Q: The target is the ubiquitin-like protein NEDD8: MLIKVKTLTGKEIELDIEPNDKVERIKEKVEEKEGIPPPQQRLIFAGKQMNDDKTATDYKVTHHSFIYLQGKAPNSR

The starting minibinder is: SLEEYRELEVAQGLQAIAFIVKDEDPVAARRLRRIADNIEDGTFTRGDKEEAIDTLRDVARNFPRLAALANHIIRVIEKLLQ

Predicted complex (target, then binder):
Amino acid sequence: MLIKVKTLTGKEIELDIEPNDKVERIKEKVEEKEGIPPPQQRLIFAGKQMNDDKTATDYKVTHHSFIYLQGKAPNSR
Amino acid sequence: SLEEYRELEVAQGLQAIAFIVKDEDPVAARRLRRIADNIEDGTFTRGDKEEAIDTLRDVARNFPRLAALANHIIRVIEKLLQ
């Protein structure tokens, strides 16, 4: 399914994910596009921070969902 | 529909900003979360639209790292309830 990941800079990334993908796998796909290592990523959906061990289905992520990325680039604080 | 897509983006954007600022500006966080709930419940009003825009402008000023996202959400909100 296609979802949108939006950054704090307003950049929008489109990802193709599976409903049973774990959040850690979603962070790997974000790394491929943004270069932010998964441990430095904070994904926010529906006002909650997403935990690595949960799945997209656990958070009720659907196609058209907007996930927000609060990432820590190496020199960004 | 395009309106429903915009409503989803705004609601989820307000919730994200509220989460990010909740410890530093709990008043703004509560306002944004309440307005997001109103969008999801179908009770979103022109007053809520104006309050969200004003709050997001304050967020953009007070949290420069969020300014781009806040301003983007303002642009989408402006298209709602036309």

A: Every structure and binding outcome discussed here is a computed prediction rather than a measurement.

Q: Binder A16 rests against target Y68, and binder H72 hydrogen-bonds to target K6. Is the A16P+H72Y variant predicted to be affinity-enhancing, affinity-reducing or neutral?

A: Strongly affinity-reducing in the prediction, so the starting design remains the parent sequence. No reliable complex emerges. Proline may disrupt helix 1, though H72Y could also contribute.

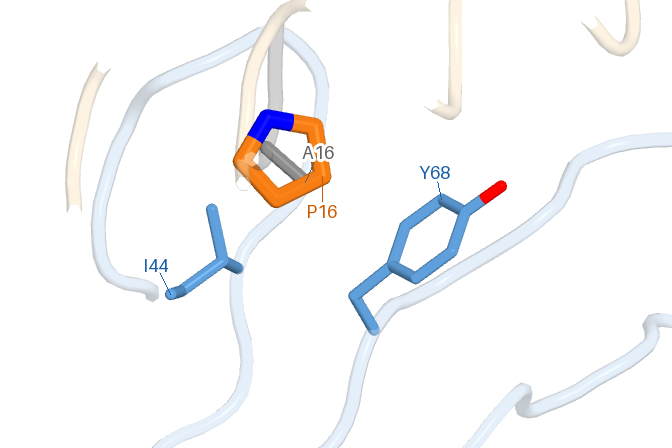
A16P beside target I44 and Y68, with the old side chain gray, the new one orange and target residues blue. Throughout, dashed lines are the polar contacts of just the one model drawn; the description keeps to bonds found in a majority of the models.

Q: Binder L8 touches target H64 and F66. Binder E9 forms a salt bridge with target K6, touches F66 and lies near the like-charged E12. Is L8F+E9M neutral as far as binding goes?

A: No, it's predicted to be detrimental and is dropped. The binder's placement becomes uncertain. Methionine cannot form the salt bridge, and phenylalanine may crowd its neighbors.

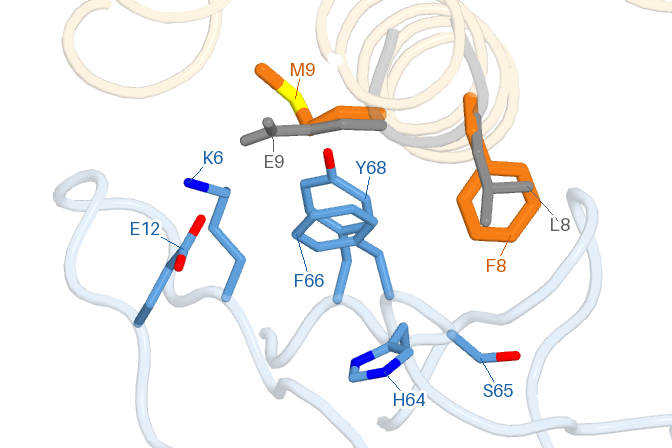
L8F+E9M near target K6, E12, H64 and F66.

Q: Binder Y5 leans on target F66, as does E9, the partner of target K6. Hypothetically, would Y5G+E9N make binding worse or better?

A: Worse, by prediction, and no convincing bound arrangement appears. Removing both a ring and a charge probably costs contacts, and glycine may loosen the helix.

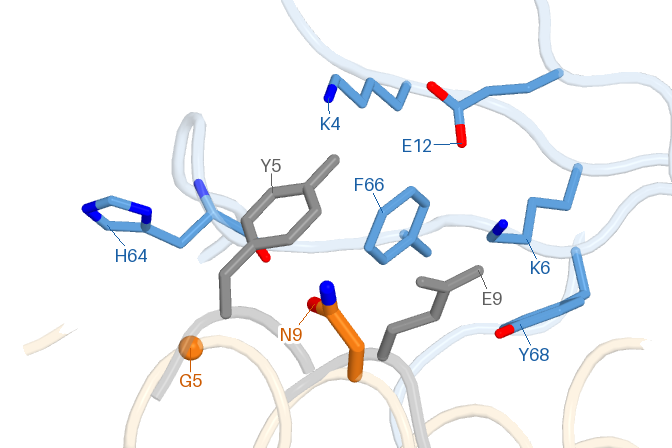
Y5G+E9N near target K4, K6, E12 and F66.

Q: In helix 4, binder A68 touches target T9. Binder L69 contacts target L8 and Y68, with a backbone-to-backbone hydrogen bond to that L8. How would you classify A68Q+L69F?

A: As reducing predicted affinity. The new contacts cannot be read reliably, but two larger side chains may fit poorly against this target loop.

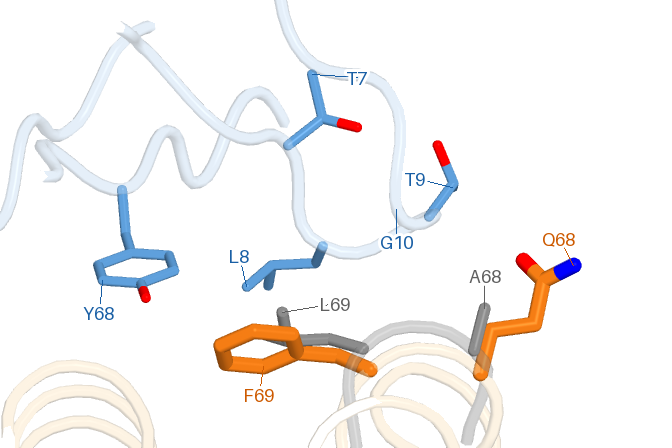
A68Q+L69F near target L8, T9 and Y68.

Q: Binder A16 and L69 both meet target Y68. Is A16N+L69P a neutral change?

A: No, it's computed to be highly detrimental, with no dependable docking. Proline could distort helix 4, while asparagine may be awkward in alanine's small space.

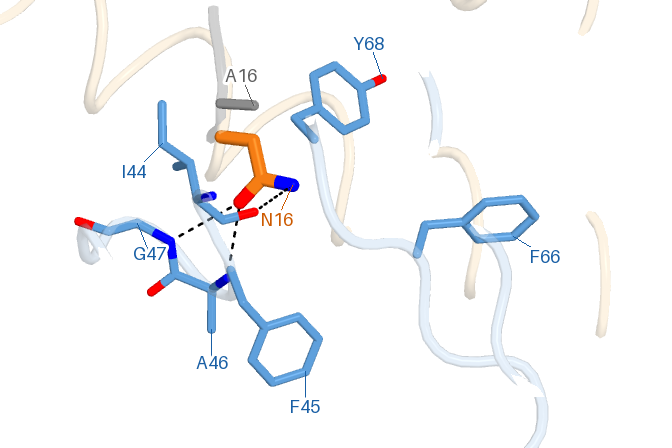
A16N near target I44, A46 and Y68.

Q: Would Y5L+A68Q, at the binder's contacts with target F66 and T9 respectively, make binding worse or better?

A: Neither, as modelled, so the parent sequence stays. Binder L5 touches target H64 instead, and binder Q68 still meets target T9. Both positions seem to allow some variety.

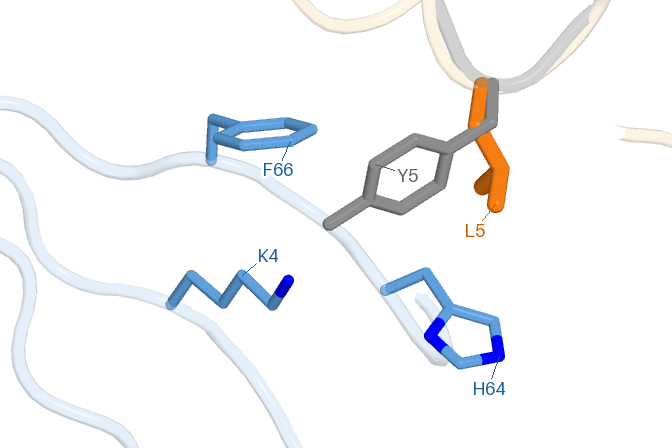
Y5L near target K4, H64 and F66.

Q: Binder E9 pairs with target K6, and binder I20 sits against target I44 and Q70. How does E9L+I20S classify?

A: Predicted affinity falls sharply, and the binder finds no clear placement. Losing a salt bridge and a hydrophobic contact together is a plausible cause.

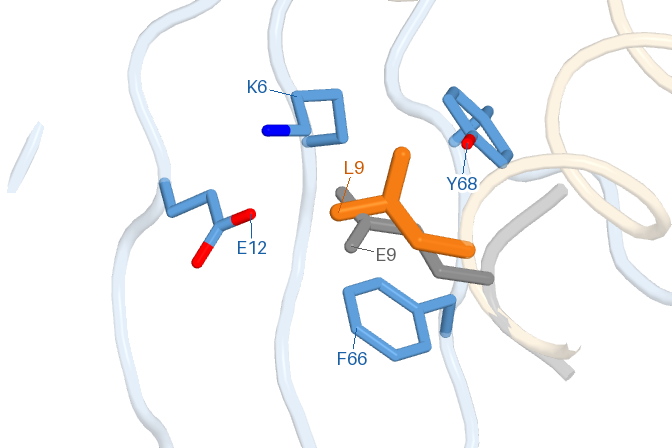
E9L near target K6, E12, F66 and Y68.

Q: Is I20L+A68M neutral, given that binder I20 touches target I44 and Q70, and binder A68 touches target T9?

A: Yes, about neutral in the prediction, and it is not carried forward. Binder L20 keeps target I44 but loses Q70, and binder M68 keeps target T9. Leucine probably preserves enough hydrophobic coverage.

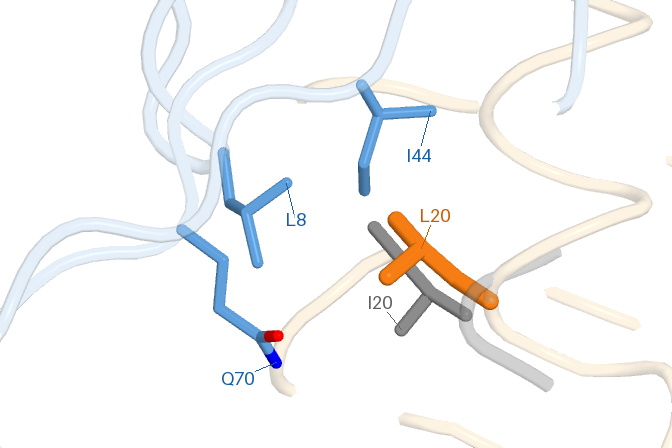
I20L near target L8, I44 and Q70.

Q: Binder L66 lies against target L8, and binder E9 bridges to target K6. Would E9N+L66T make binding worse or better?

A: Much worse, according to the prediction, with no trustworthy complex. Asparagine lacks the charge, and threonine is smaller and less suited to helices than leucine, so either could be responsible.

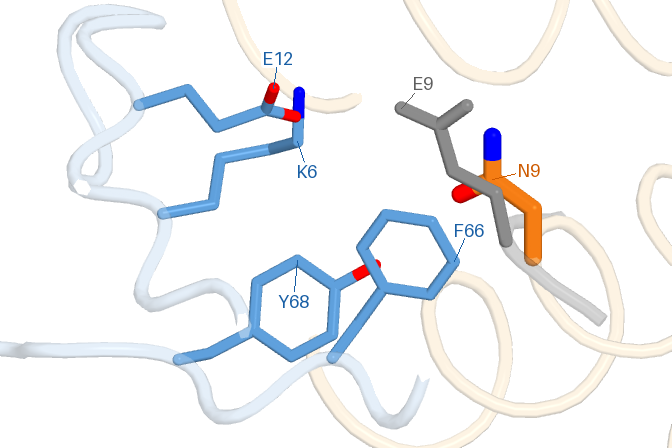
E9N near target K6, E12, F66 and Y68.

Q: Binder L8 contacts target H64 and F66, while binder I20 contacts target I44 and Q70. Which class fits L8F+I20V?

A: Affinity-reducing, as computed. The bound geometry is unresolved. Phenylalanine might be too bulky, or valine too short to cover target I44 well.

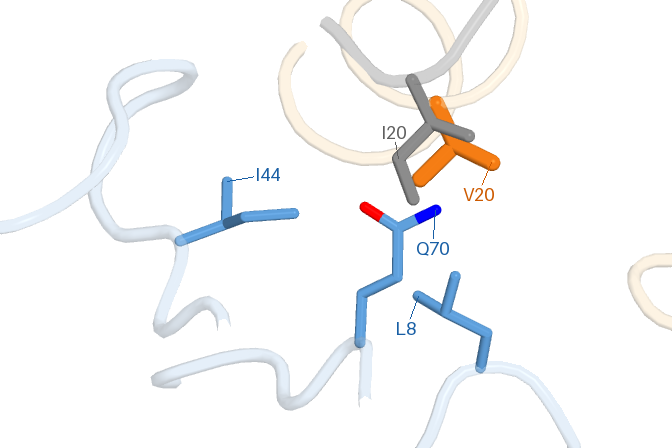
I20V near target L8, I44 and Q70.

Q: Binder Y5 meets target F66, and binder L69 meets target L8 and Y68. Is Y5M+L69W neutral for binding?

A: No, it's expected to be detrimental, and its contacts are uncertain. Together with the L69F variant, this hints at limited room for rings at binder position 69, though neither edit appears alone.

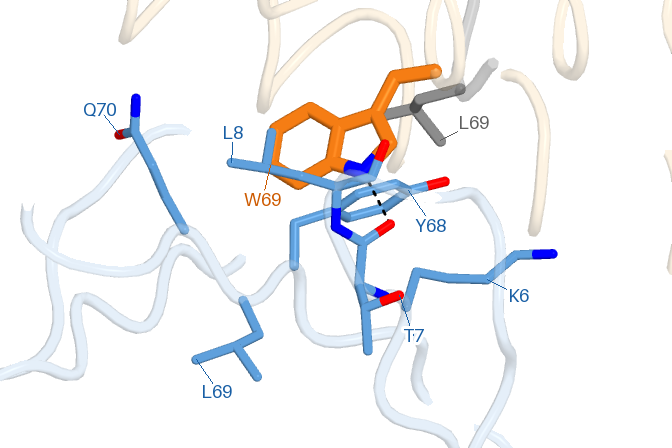
Binder L69W near target K6, L8, Y68 and Q70.

Q: With binder Y5 on target F66 and binder H72 hydrogen-bonded to target K6, would Y5Q+H72Q make binding worse or better?

A: Better, by prediction, and this variant becomes the parent sequence. Binder Q5 only grazes target H64 and F66. Binder Q72 keeps the bond to target K6, and also touches target G10 and hydrogen-bonds to its backbone. Glutamine's amide can both donate and accept hydrogen bonds, which may explain the gain, but Y5Q could share the credit.

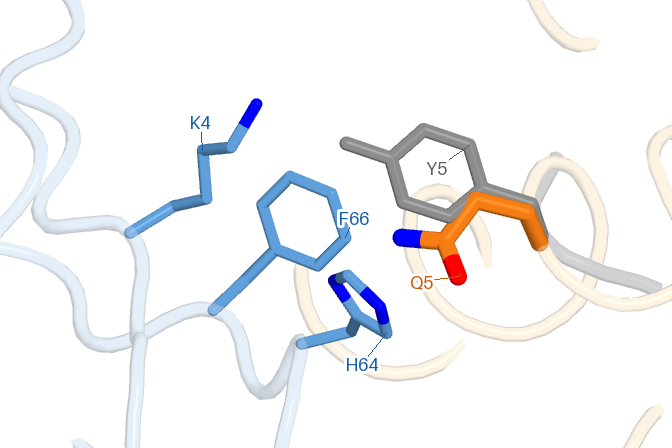
Y5Q near target K4, H64 and F66.

Q: Binder E9 still pairs with target K6, while binder R65 brushes target L8 and R77. How would you classify E9I+R65Q against the new parent sequence?

A: As strongly reducing predicted affinity, so it is discarded. Binder I9 retains target F66 without the salt bridge, and binder Q65 skims only target L8. Since R65 had so little contact, the lost charge pair seems the likelier cause.

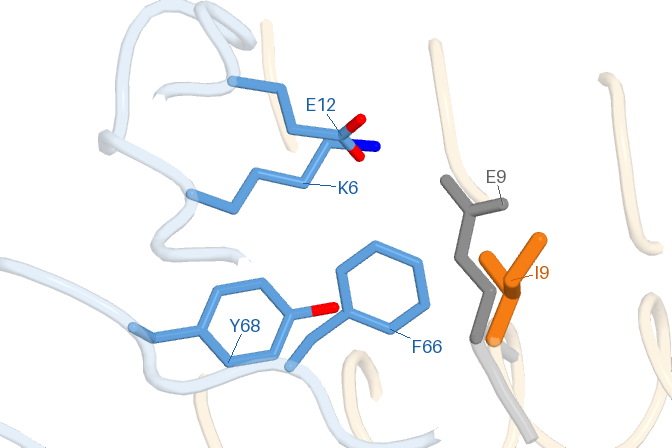
E9I near target K6, E12, F66 and Y68.

Q: Binder Q5 hardly reaches target H64 and F66, whereas binder E9 engages target K6 and F66. Is Q5S+E9Y neutral?

A: No, it's predicted to be very detrimental. Binder S5 has no lasting contact, and binder Y9 lies against target K6 and F66. Elsewhere, binder L8 gains contact with target H64, and the backbone of binder G13 hydrogen-bonds to target Y68. These additions apparently cannot replace the salt bridge.

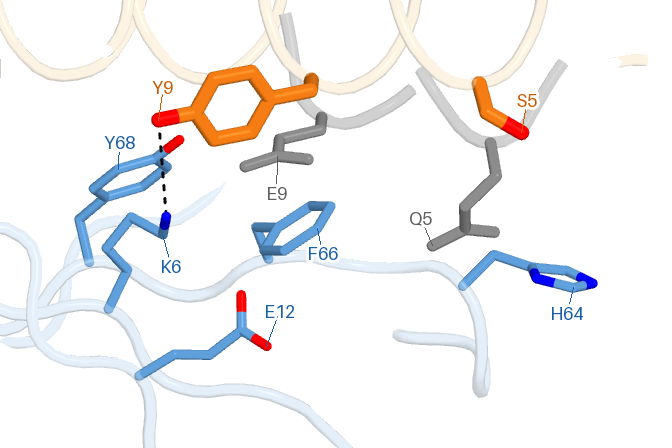
Q5S+E9Y near target K6, H64, F66 and Y68.

Q: Binder F19 covers target I44, G47 and Q49, next to binder I20 on target I44 and Q70. Would F19M+I20P make binding worse or better?

A: Far worse, as modelled, with no settled binding position. Proline probably disturbs helix 1, and methionine lacks the ring's broad face.

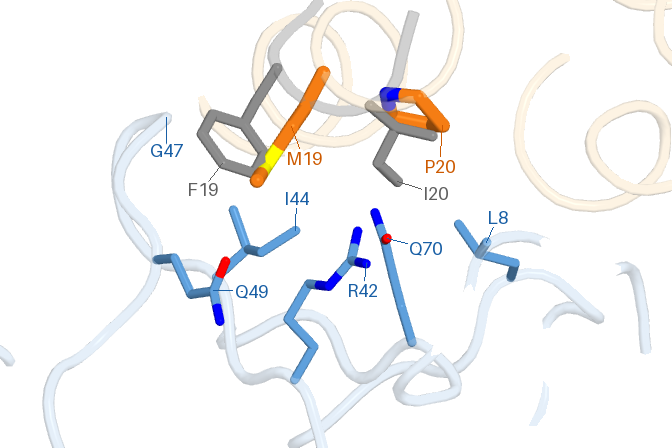
F19M+I20P near target I44, G47, Q49 and Q70.

Q: Binder Q12 touches target F45 and hydrogen-bonds to the backbone of target F66. Binder R65 lightly contacts target L8 and R77. Where does Q12L+R65L fall?

A: It's affinity-reducing in the prediction. Binder L12 nestles against target F45, A46 and F66, and binder L65 just reaches target L8. Leucine's side chain cannot hydrogen-bond, and its added packing may not make up for that.

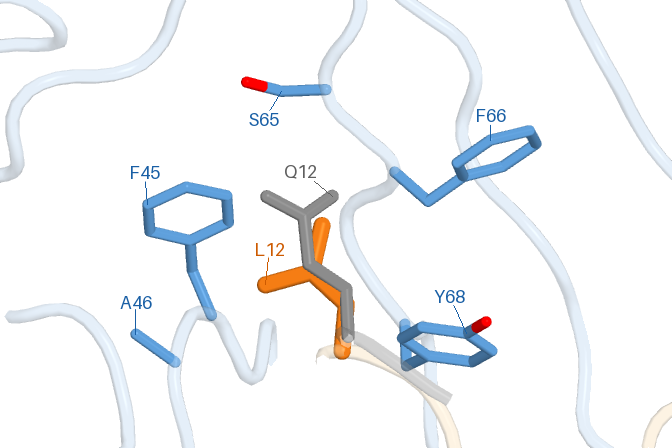
Q12L near target F45, A46 and F66.

Q: Binder I20 touches target I44 and Q70. Binder L69 touches target L8 and Y68 and shares a backbone hydrogen bond with that L8. Is I20M+L69N neutral?

A: No, it's predicted to be beneficial and becomes the parent sequence. Binder M20 reaches target Y68 as well as I44 and Q70. Binder N69 keeps target Y68 but loses both the packing and the hydrogen bond with target L8, which binder L66 also leaves. Flexible methionine may fit this surface better, but the contacts don't fully explain the gain, and neither edit is isolated.

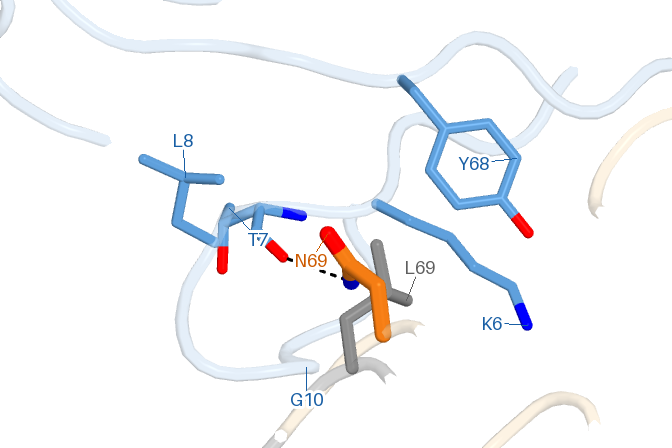
L69N near target L8, G10 and Y68.

Q: Which design is best overall?

A: The one carrying Y5Q+I20M+L69N+H72Q, predicted to bind far better than the start and with a confidently modelled interface: SLEEQRELEVAQGLQAIAFMVKDEDPVAARRLRRIADNIEDGTFTRGDKEEAIDTLRDVARNFPRLAANANQIIRVIEKLLQ

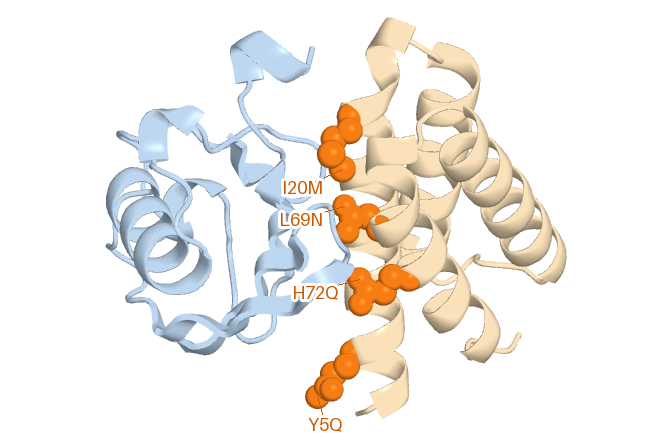
The final complex, with NEDD8 pale blue, the binder pale orange and the side chains changed by Y5Q+I20M+L69N+H72Q as orange spheres.

Q: What does NEDD8 want from a binder?

A: The predictions favor hydrophobic coverage of target I44 and Y68 from helix 1, here by small A16, aromatic F19 and flexible M20, with binder Q15 resting on target A46.

They also favor specific polar partners around that patch. Binder E9 supplies a negative charge for target K6, and every variant replacing it fares worse, although each carries a second edit. Binder Q12 offers an amide to the backbone of target F66, and binder Q72 links target K6 and the G10 backbone.

Binder positions 5 and 68 appear more permissive, and position 69 accommodates leucine or asparagine against target Y68. With the caution that all edits come in pairs, the predictions argue against prolines in the contacting helices, aromatic rings at binder positions 8 and 69, and smaller side chains at position 20.